The target is an aspartyl protease from Flavobacteriaceae. Its binding site is a patch of loops and strands where hydrophobic side chains lie beside acidic ones, and the binder is a nanobody.

Target sequence: MSDKEIEIRLDLKIDEHGFFYTNMDISKNDLSKTAYNCKVIIDTGASTSLIKPHLAENINIIRYGETNISNPLSLERERTNAYEVNLSNDLIMIPKLKCIEMKDLLYPADFLIGINVIKHYDFHWDSLNKNAYMVFRNKNHDV

Starting nanobody: QVQLQESGGGLVQAGGSLRLSCAASGNTLGLLVLGWYRQAPGKEREFVAAISYGGTTVYADSVKGRFTISRDNAKNTVYLQMNSLKPEDTAVYYCASLSRRYWGQGTQVTVSS

Folding the sequences together gives this model.
Amino acid sequence: MSDKEIEIRLDLKIDEHGFFYTNMDISKNDLSKTAYNCKVIIDTGASTSLIKPHLAENINIIRYGETNISNPLSLERERTNAYEVNLSNDLIMIPKLKCIEMKDLLYPADFLIGINVIKHYDFHWDSLNKNAYMVFRNKNHDV
Amino acid sequence: QVQLQESGGGLVQAGGSLRLSCAASGNTLGLLVLGWYRQAPGKEREFVAAISYGGTTVYADSVKGRFTISRDNAKNTVYLQMNSLKPEDTAVYYCASLSRRYWGQGTQVTVSS
Repeated sequence: MSDKEIEIRLDLKIDEHGFFYTNMDISKNDLSKTAYNCKVIIDTGASTSLIKPHLAENINIIRYGETNISNPLSLERERTNAYEVNLSNDLIMIPKLKCIEMKDLLYPADFLIGINVIKHYDFHWDSLNKNAYMVFRNKNHDV
Repeated sequence: QVQLQESGGGLVQAGGSLRLSCAASGNTLGLLVLGWYRQAPGKEREFVAAISYGGTTVYADSVKGRFTISRDNAKNTVYLQMNSLKPEDTAVYYCASLSRRYWGQGTQVTVSS
């Protein structure tokens, strides 16, 4: 029996600041080191995914490179560390997720999923019922 | 509510192969990412491999290229094919949810020199 057309619904919560979030584990791609039950924000306003620097350090993620980002407070591009991580819970696993170091430490989260990921999935917000979720299909596992 | 049952462990010579099975039963709808962990005597449990419902896999570096995880969703069963076994692979192998909330009872794998 083929299971190619499954849908997996990941329900999102809304925190006190209005951010959509869920809790996930964040790990090295080989899962040799894991930060458990991290707060992960879903942010359609971010072009890329972000990780708190101390979290990347705590799980010994090997920096795979550097990239340039635009700094909205200056006209300069800034260099920042880039990483690959595995995000997971009991419903989904997103390995080799590209992210960069979070520069604004005022985000109330450990990780932020940006448009580079969200664009591959269906994001739903029902304002009447205060209900948000993402839909994962087995054909969208290449994140 | 959820039960995970391992099978297929045993004694094998170095260089040999074993295939472990993990059958999931009960209310498994929220339990779509499953994996294998192992624990050698006196050591902490360590991750071996995981597979998502859609077939995405992750492996620990120590087993990459030698072990293959797979699943049959119609049977709610996950498999671990272990090839080129080494004495350091000797451990109790546990099937678990990736959140580590649900665990099987474990199956012993012993690799002799």

All structures and binding outcomes here are computed predictions, not measurements. Numbering is sequential along each chain and follows no antibody scheme.

At the start, all three CDRs converge on the target loop from D90 to P95, while the binder's framework F47 rests against target D30 and L31. Each mutant is made from, and compared with, the best design so far, called the template.

The first mutant combines V33P in CDR1 with G54L and T57I in CDR2. V33 lies along target D90 to M93 and shares a backbone hydrogen bond with D90, while G54 and T57 graze target N138 and M93, respectively. Predicted binding trails that of the template, which stays. L54 reaches target I6, I8 and F136 to N138, and I57 remains peripheral. Binder positions 32 and 33 both lose their backbone bonds to D90, which may outweigh the added packing.

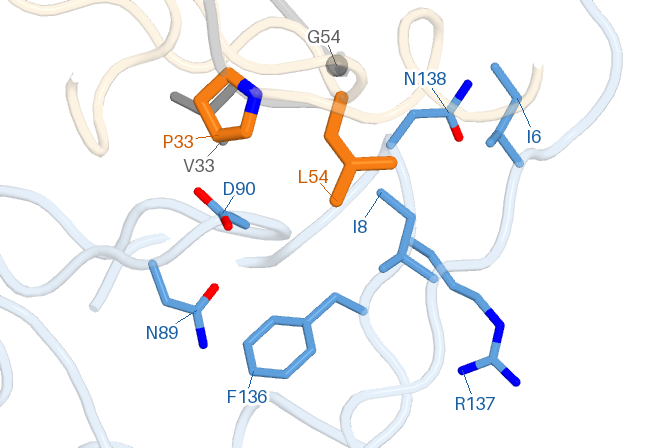
V33P and G54L near target I6, I8, D90 and F136, with old side chains gray, new ones orange and target residues blue. In every panel, a dashed line is a polar contact in that particular model; some don't hold up in repeat predictions, and the text doesn't count them.

Next come L31Y in CDR1 and S52D in CDR2. Binder L31 touches target D90, and S52 touches target M93. The pair enhances predicted affinity and enters the template. Y31 lies against target I6 and I8, and D52 hydrogen-bonds to the M93 backbone, although binder L32 loses its backbone bond to D90. An aromatic ring suits the isoleucines and a carboxylate can accept a backbone NH, so either mutation could be responsible.

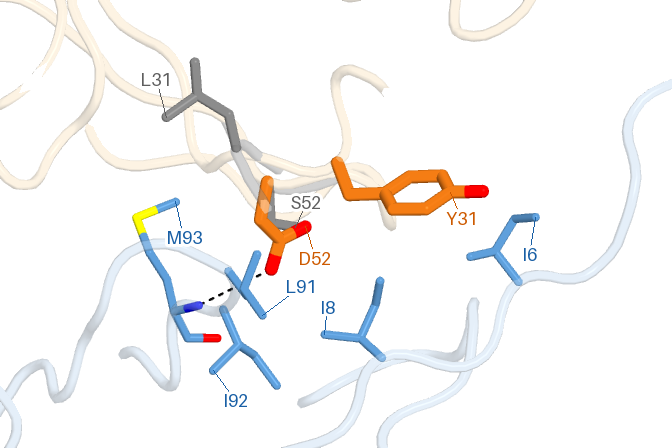
L31Y and S52D near target I6, I8 and M93, with the old binder laid onto the new pose.

V33P is now tried alone, replacing the valine that bonds to the target's D90 backbone. From what the model says, it likely diminishes binding, and it is dropped. P33 still touches target D90 to I92 but loses M93 and the hydrogen bond. Proline has no backbone NH to donate, a plausible source of the cost.

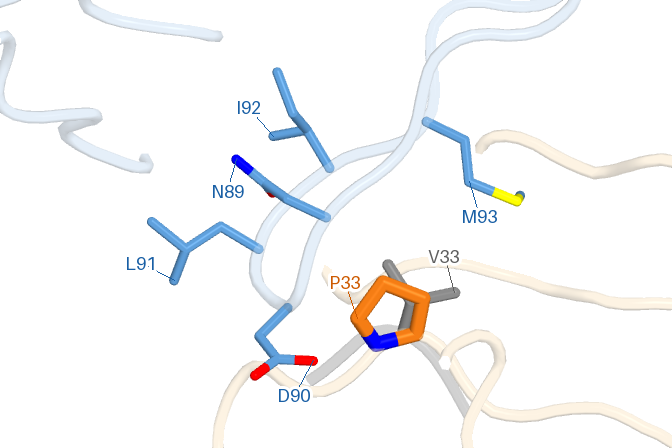
V33P beside the target loop from N89 to M93.

R100P replaces a CDR3 arginine that leans on target Y36. The predicted direction for binding is flat, so the template stands. P100 makes no steady contact, and neighboring S99 loses its hydrogen bond to target D90. Both interactions appear dispensable.

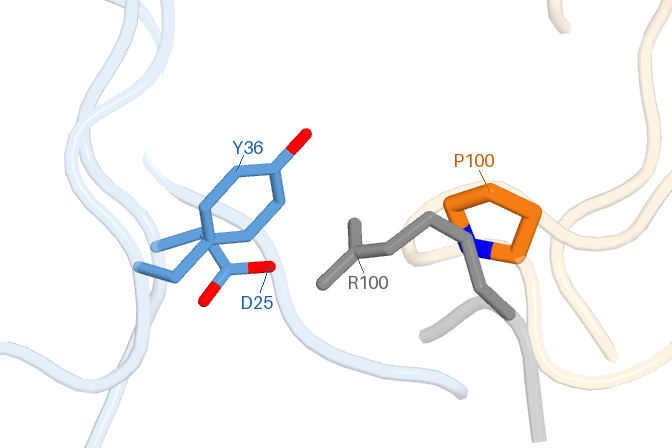
R100P with target D25 and Y36.

Y31N and D52S replace the ring on target I6 and I8 and the carboxylate bonded to target M93. As far as modelled binding goes, the pair is detrimental and is not kept. N31 only brushes target D90 and L91, while S52 bonds to the backbone of the target's terminal V143. Losing either earlier anchor could explain the decline.

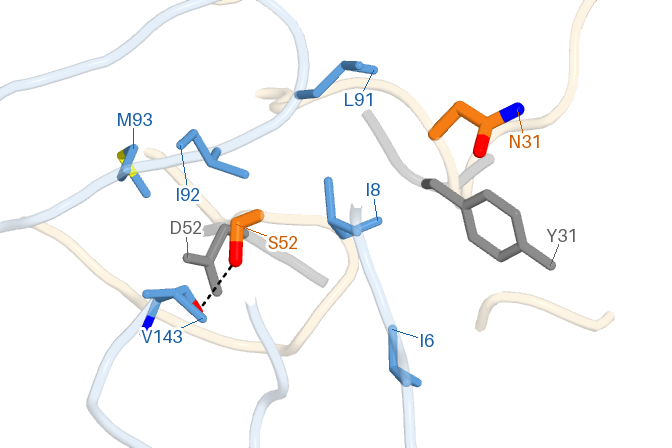
Y31N and D52S with target I6, I8, M93 and V143.

S99R, R100T and R101P alter CDR3, where S99 hydrogen-bonds to target D90, R100 touches target Y36 and R101 forms a salt bridge with D90. Predicted binding resembles that of the template, which is retained. R99 forms a salt bridge with target D25, bonds to N37 and touches N89, while T100 and P101 are largely disengaged. The new polar contacts may simply offset the old.

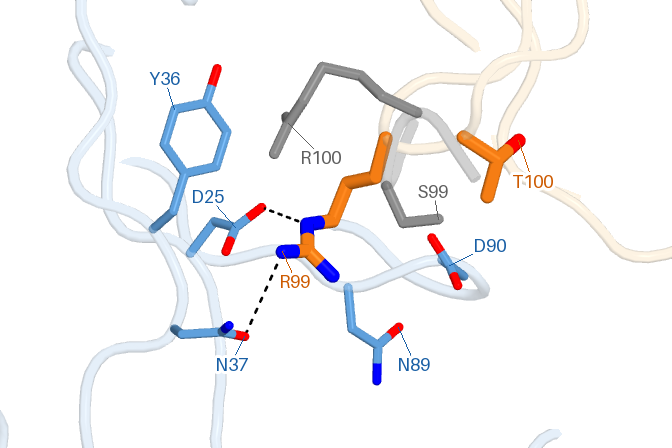
S99R and R100T with target D25, Y36, N37 and D90.

The next mutant joins V33P, G54L and R100P. V33 holds the target's D90 backbone, G54 skims target N138 and R100 meets target Y36. The combination enhances predicted affinity and becomes the template. P33 gives up the backbone bond, but L54 settles against target I6, I8, F136, R137 and N138. P100 touches Y36, and binder S99 switches its hydrogen bond from target D90 to D25.

Since V33P alone is unfavorable and R100P alone neutral, leucine covering a partly hydrophobic patch is the likeliest cause. It is never tested alone, however, and the first mutant also carries it, so context seems to matter.

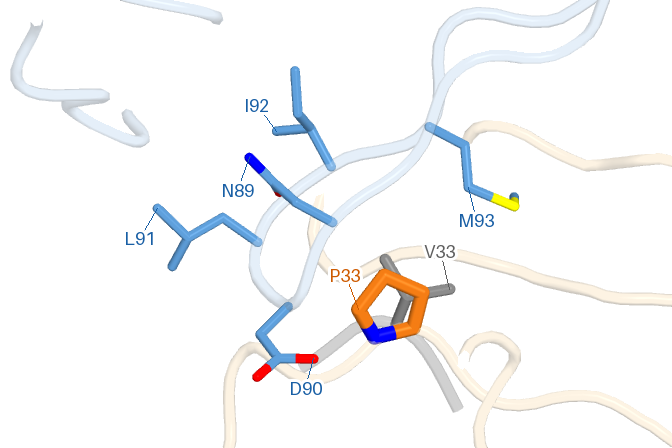
V33P with target N89, D90, L91, I92 and M93.

D52G, L54M and T57L all fall in CDR2. D52 contacts target I92 and bonds to M93, L54 covers the patch around target I8 and F136, and T57 grazes target M93 and P95. By the model's account, binding likely falls sharply, and the mutant is discarded. No reliable pose emerges, so contacts cannot explain the result. Disturbing two anchors at once is one possibility.

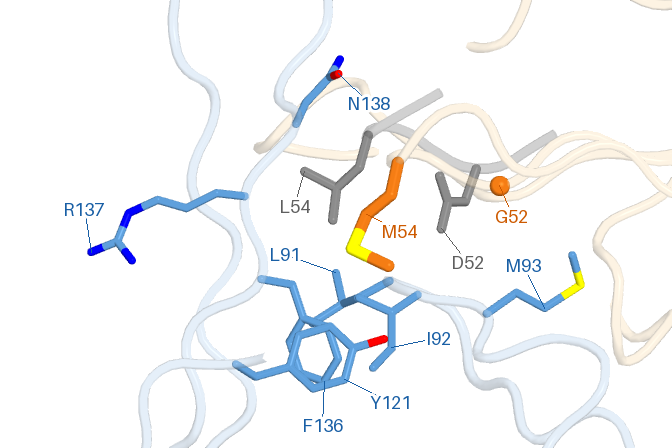
L54M and D52G with target L91 to M93 and F136 to N138.

Y53R replaces a CDR2 tyrosine lying on target I6 and I8. The computed trend in binding is level, leaving the template unchanged. R53 keeps the I8 contact, perhaps through the aliphatic part of its side chain. Binder Y31 loses its packing on target I8 and L91 at no evident cost.

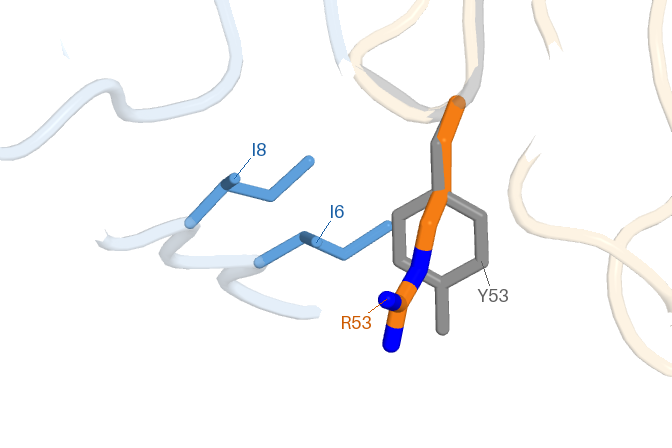
Y53R beside target I6 and I8.

Y53R returns with Y31Q and, in CDR3, L98M. In the template, Y31 touches target I8 and L91, Y53 touches I6 and I8, and L98 sits against target L31 and M93. For predicted binding the set is detrimental, and it is left behind. R53 holds I8, but Q31 and M98 make only glancing contacts, and binder R101 loses its salt bridge to D90. As Y53R alone is neutral, looser packing at 31 or 98 is the likelier cause.

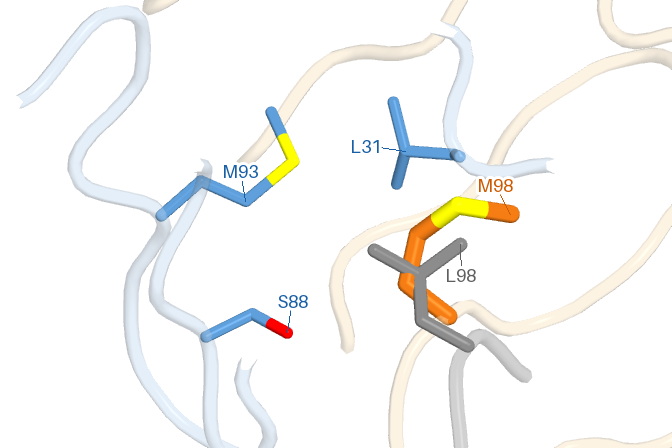
L98M with target L31, S88 and M93.

L32N and P33Y change CDR1, where L32 touches target D90 and P33 lies along D90 to I92. Modelled binding falls far behind that of the template, which stays. N32 meets target L91 and Y33 meets S88 and M93, while binder Y31 loses target I8 and L91, and A50 loses M93. Tyrosine may be too bulky to sit so close to the target loop, though the polar N32 could share the blame.

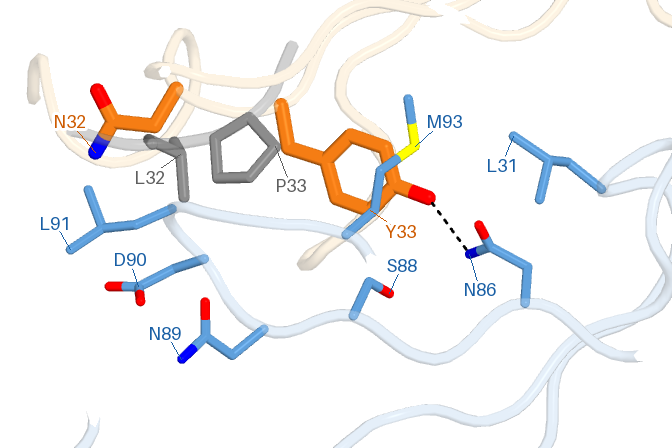
P33Y and L32N with target S88, D90, L91 and M93.

Y31D, P33A and L98F follow. Y31 rests on target I8 and L91, P33 on D90 to I92, and L98 on target L31 and M93. These mutations reduce expected affinity and are not carried forward. A33 restores the backbone bond to D90 and F98 keeps the leucine's partners, but D31 scarcely reaches the target and the R101 salt bridge disappears. Trading a ring for a carboxylate near acidic D90 may be the main cost.

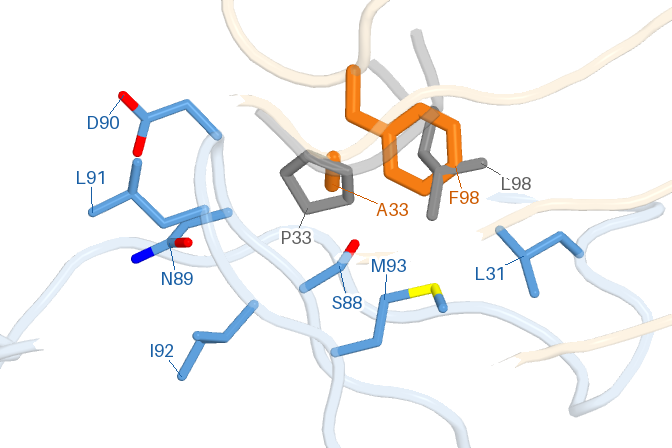
P33A and L98F with target L31 and S88 to M93.

T28D changes a CDR1 threonine with no steady target contact. According to the model it likely enhances binding, and it joins the template. D28 has no steady contact either, and binder P100 loses its touch on target Y36. The contacts do not explain this gain.

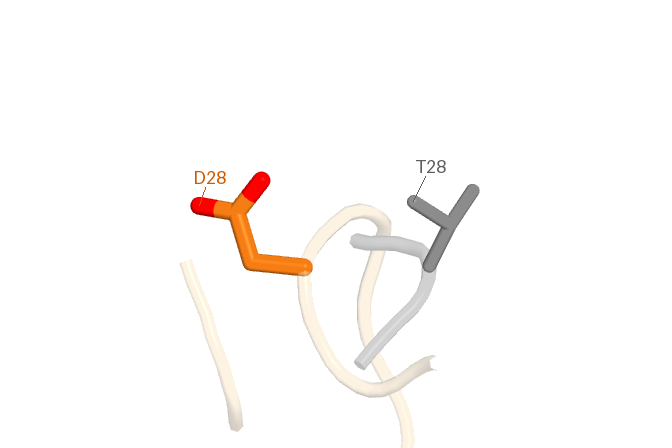
T28D, with no target residue close enough to be drawn.

L32M and L98I replace leucines that touch target D90 and the target's L31 and M93, respectively. Predicted binding moves neither up nor down, and the template is kept. Both new side chains make only light contact, but binder S99 gains packing on target N89 and a backbone bond to D90, which may compensate.

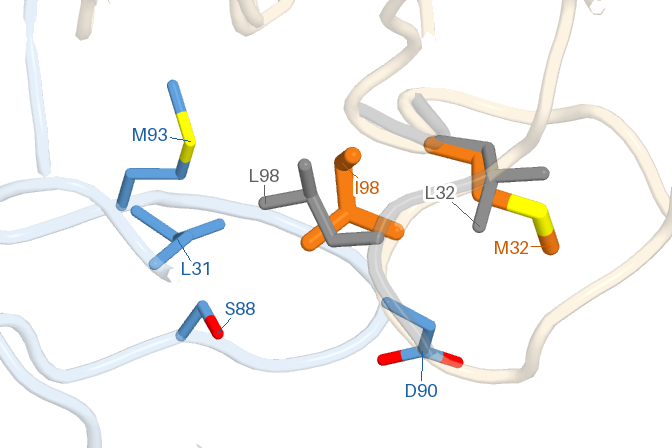
L98I and L32M with target L31, S88, D90 and M93.

Y31F and Y53R replace the tyrosines on target I8, the first also touching L91 and the second I6. As far as predicted binding goes, the pair is detrimental and is dropped. R53 retains I8, while F31 only skims target D90 and L91. Y53R alone is neutral on the previous template, so the Y31 hydroxyl may matter, although no hydrogen bond from it is seen.

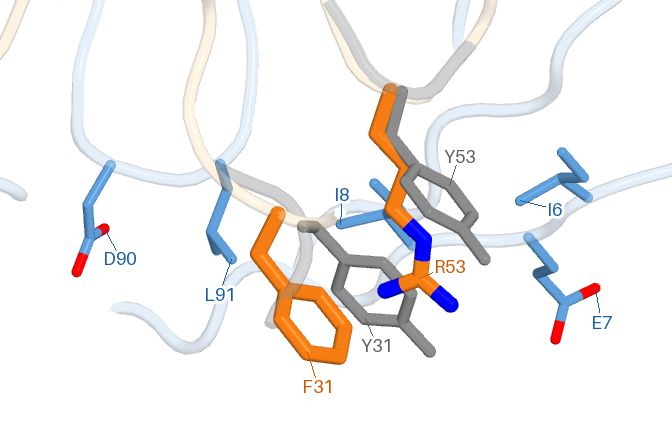
Y53R and Y31F with target I6, I8, D90 and L91.

The best design carries T28D, L31Y, V33P, S52D, G54L and R100P. It is predicted to bind far better than the starting nanobody, with a confidently modelled interface.

Final sequence: QVQLQESGGGLVQAGGSLRLSCAASGNDLGYLPLGWYRQAPGKEREFVAAIDYLGTTVYADSVKGRFTISRDNAKNTVYLQMNSLKPEDTAVYYCASLSPRYWGQGTQVTVSS

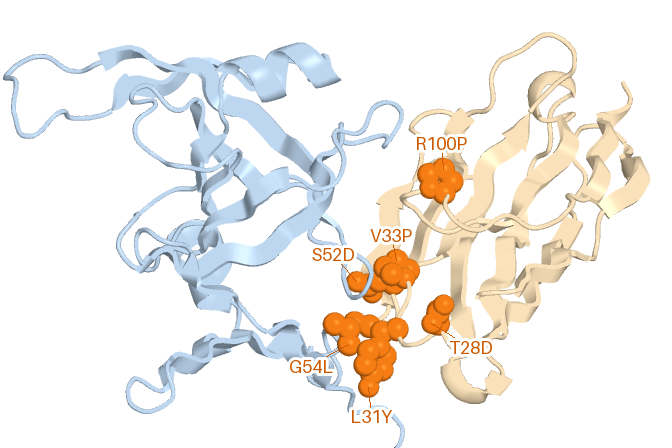
The final complex, with the target pale blue, the binder pale orange and side chains that differ from the start as orange spheres.

The predictions favor a binder that grips the target loop from D90 to P95 and also covers the neighboring hydrophobic patch at I6, I8 and F136. That means tyrosine at binder position 31 against target I8 and L91, aspartate at 52 bonding to the M93 backbone, and leucine at 54 spanning the patch, though none is tested in isolation. Position 33 appears to need a compact side chain, and its proline is favored only in combination. Leucine at 98 and framework F47 cover target L31, while aspartate at 28 helps for reasons the contacts do not reveal.

Binder positions 53 and 99 to 101 tolerate change, as do 32 and 98 with methionine and isoleucine. The predictions argue against replacing Y31, even with phenylalanine, against giving up D52 and L54 together, and against pairing a polar residue at 32 with a bulky ring at 33.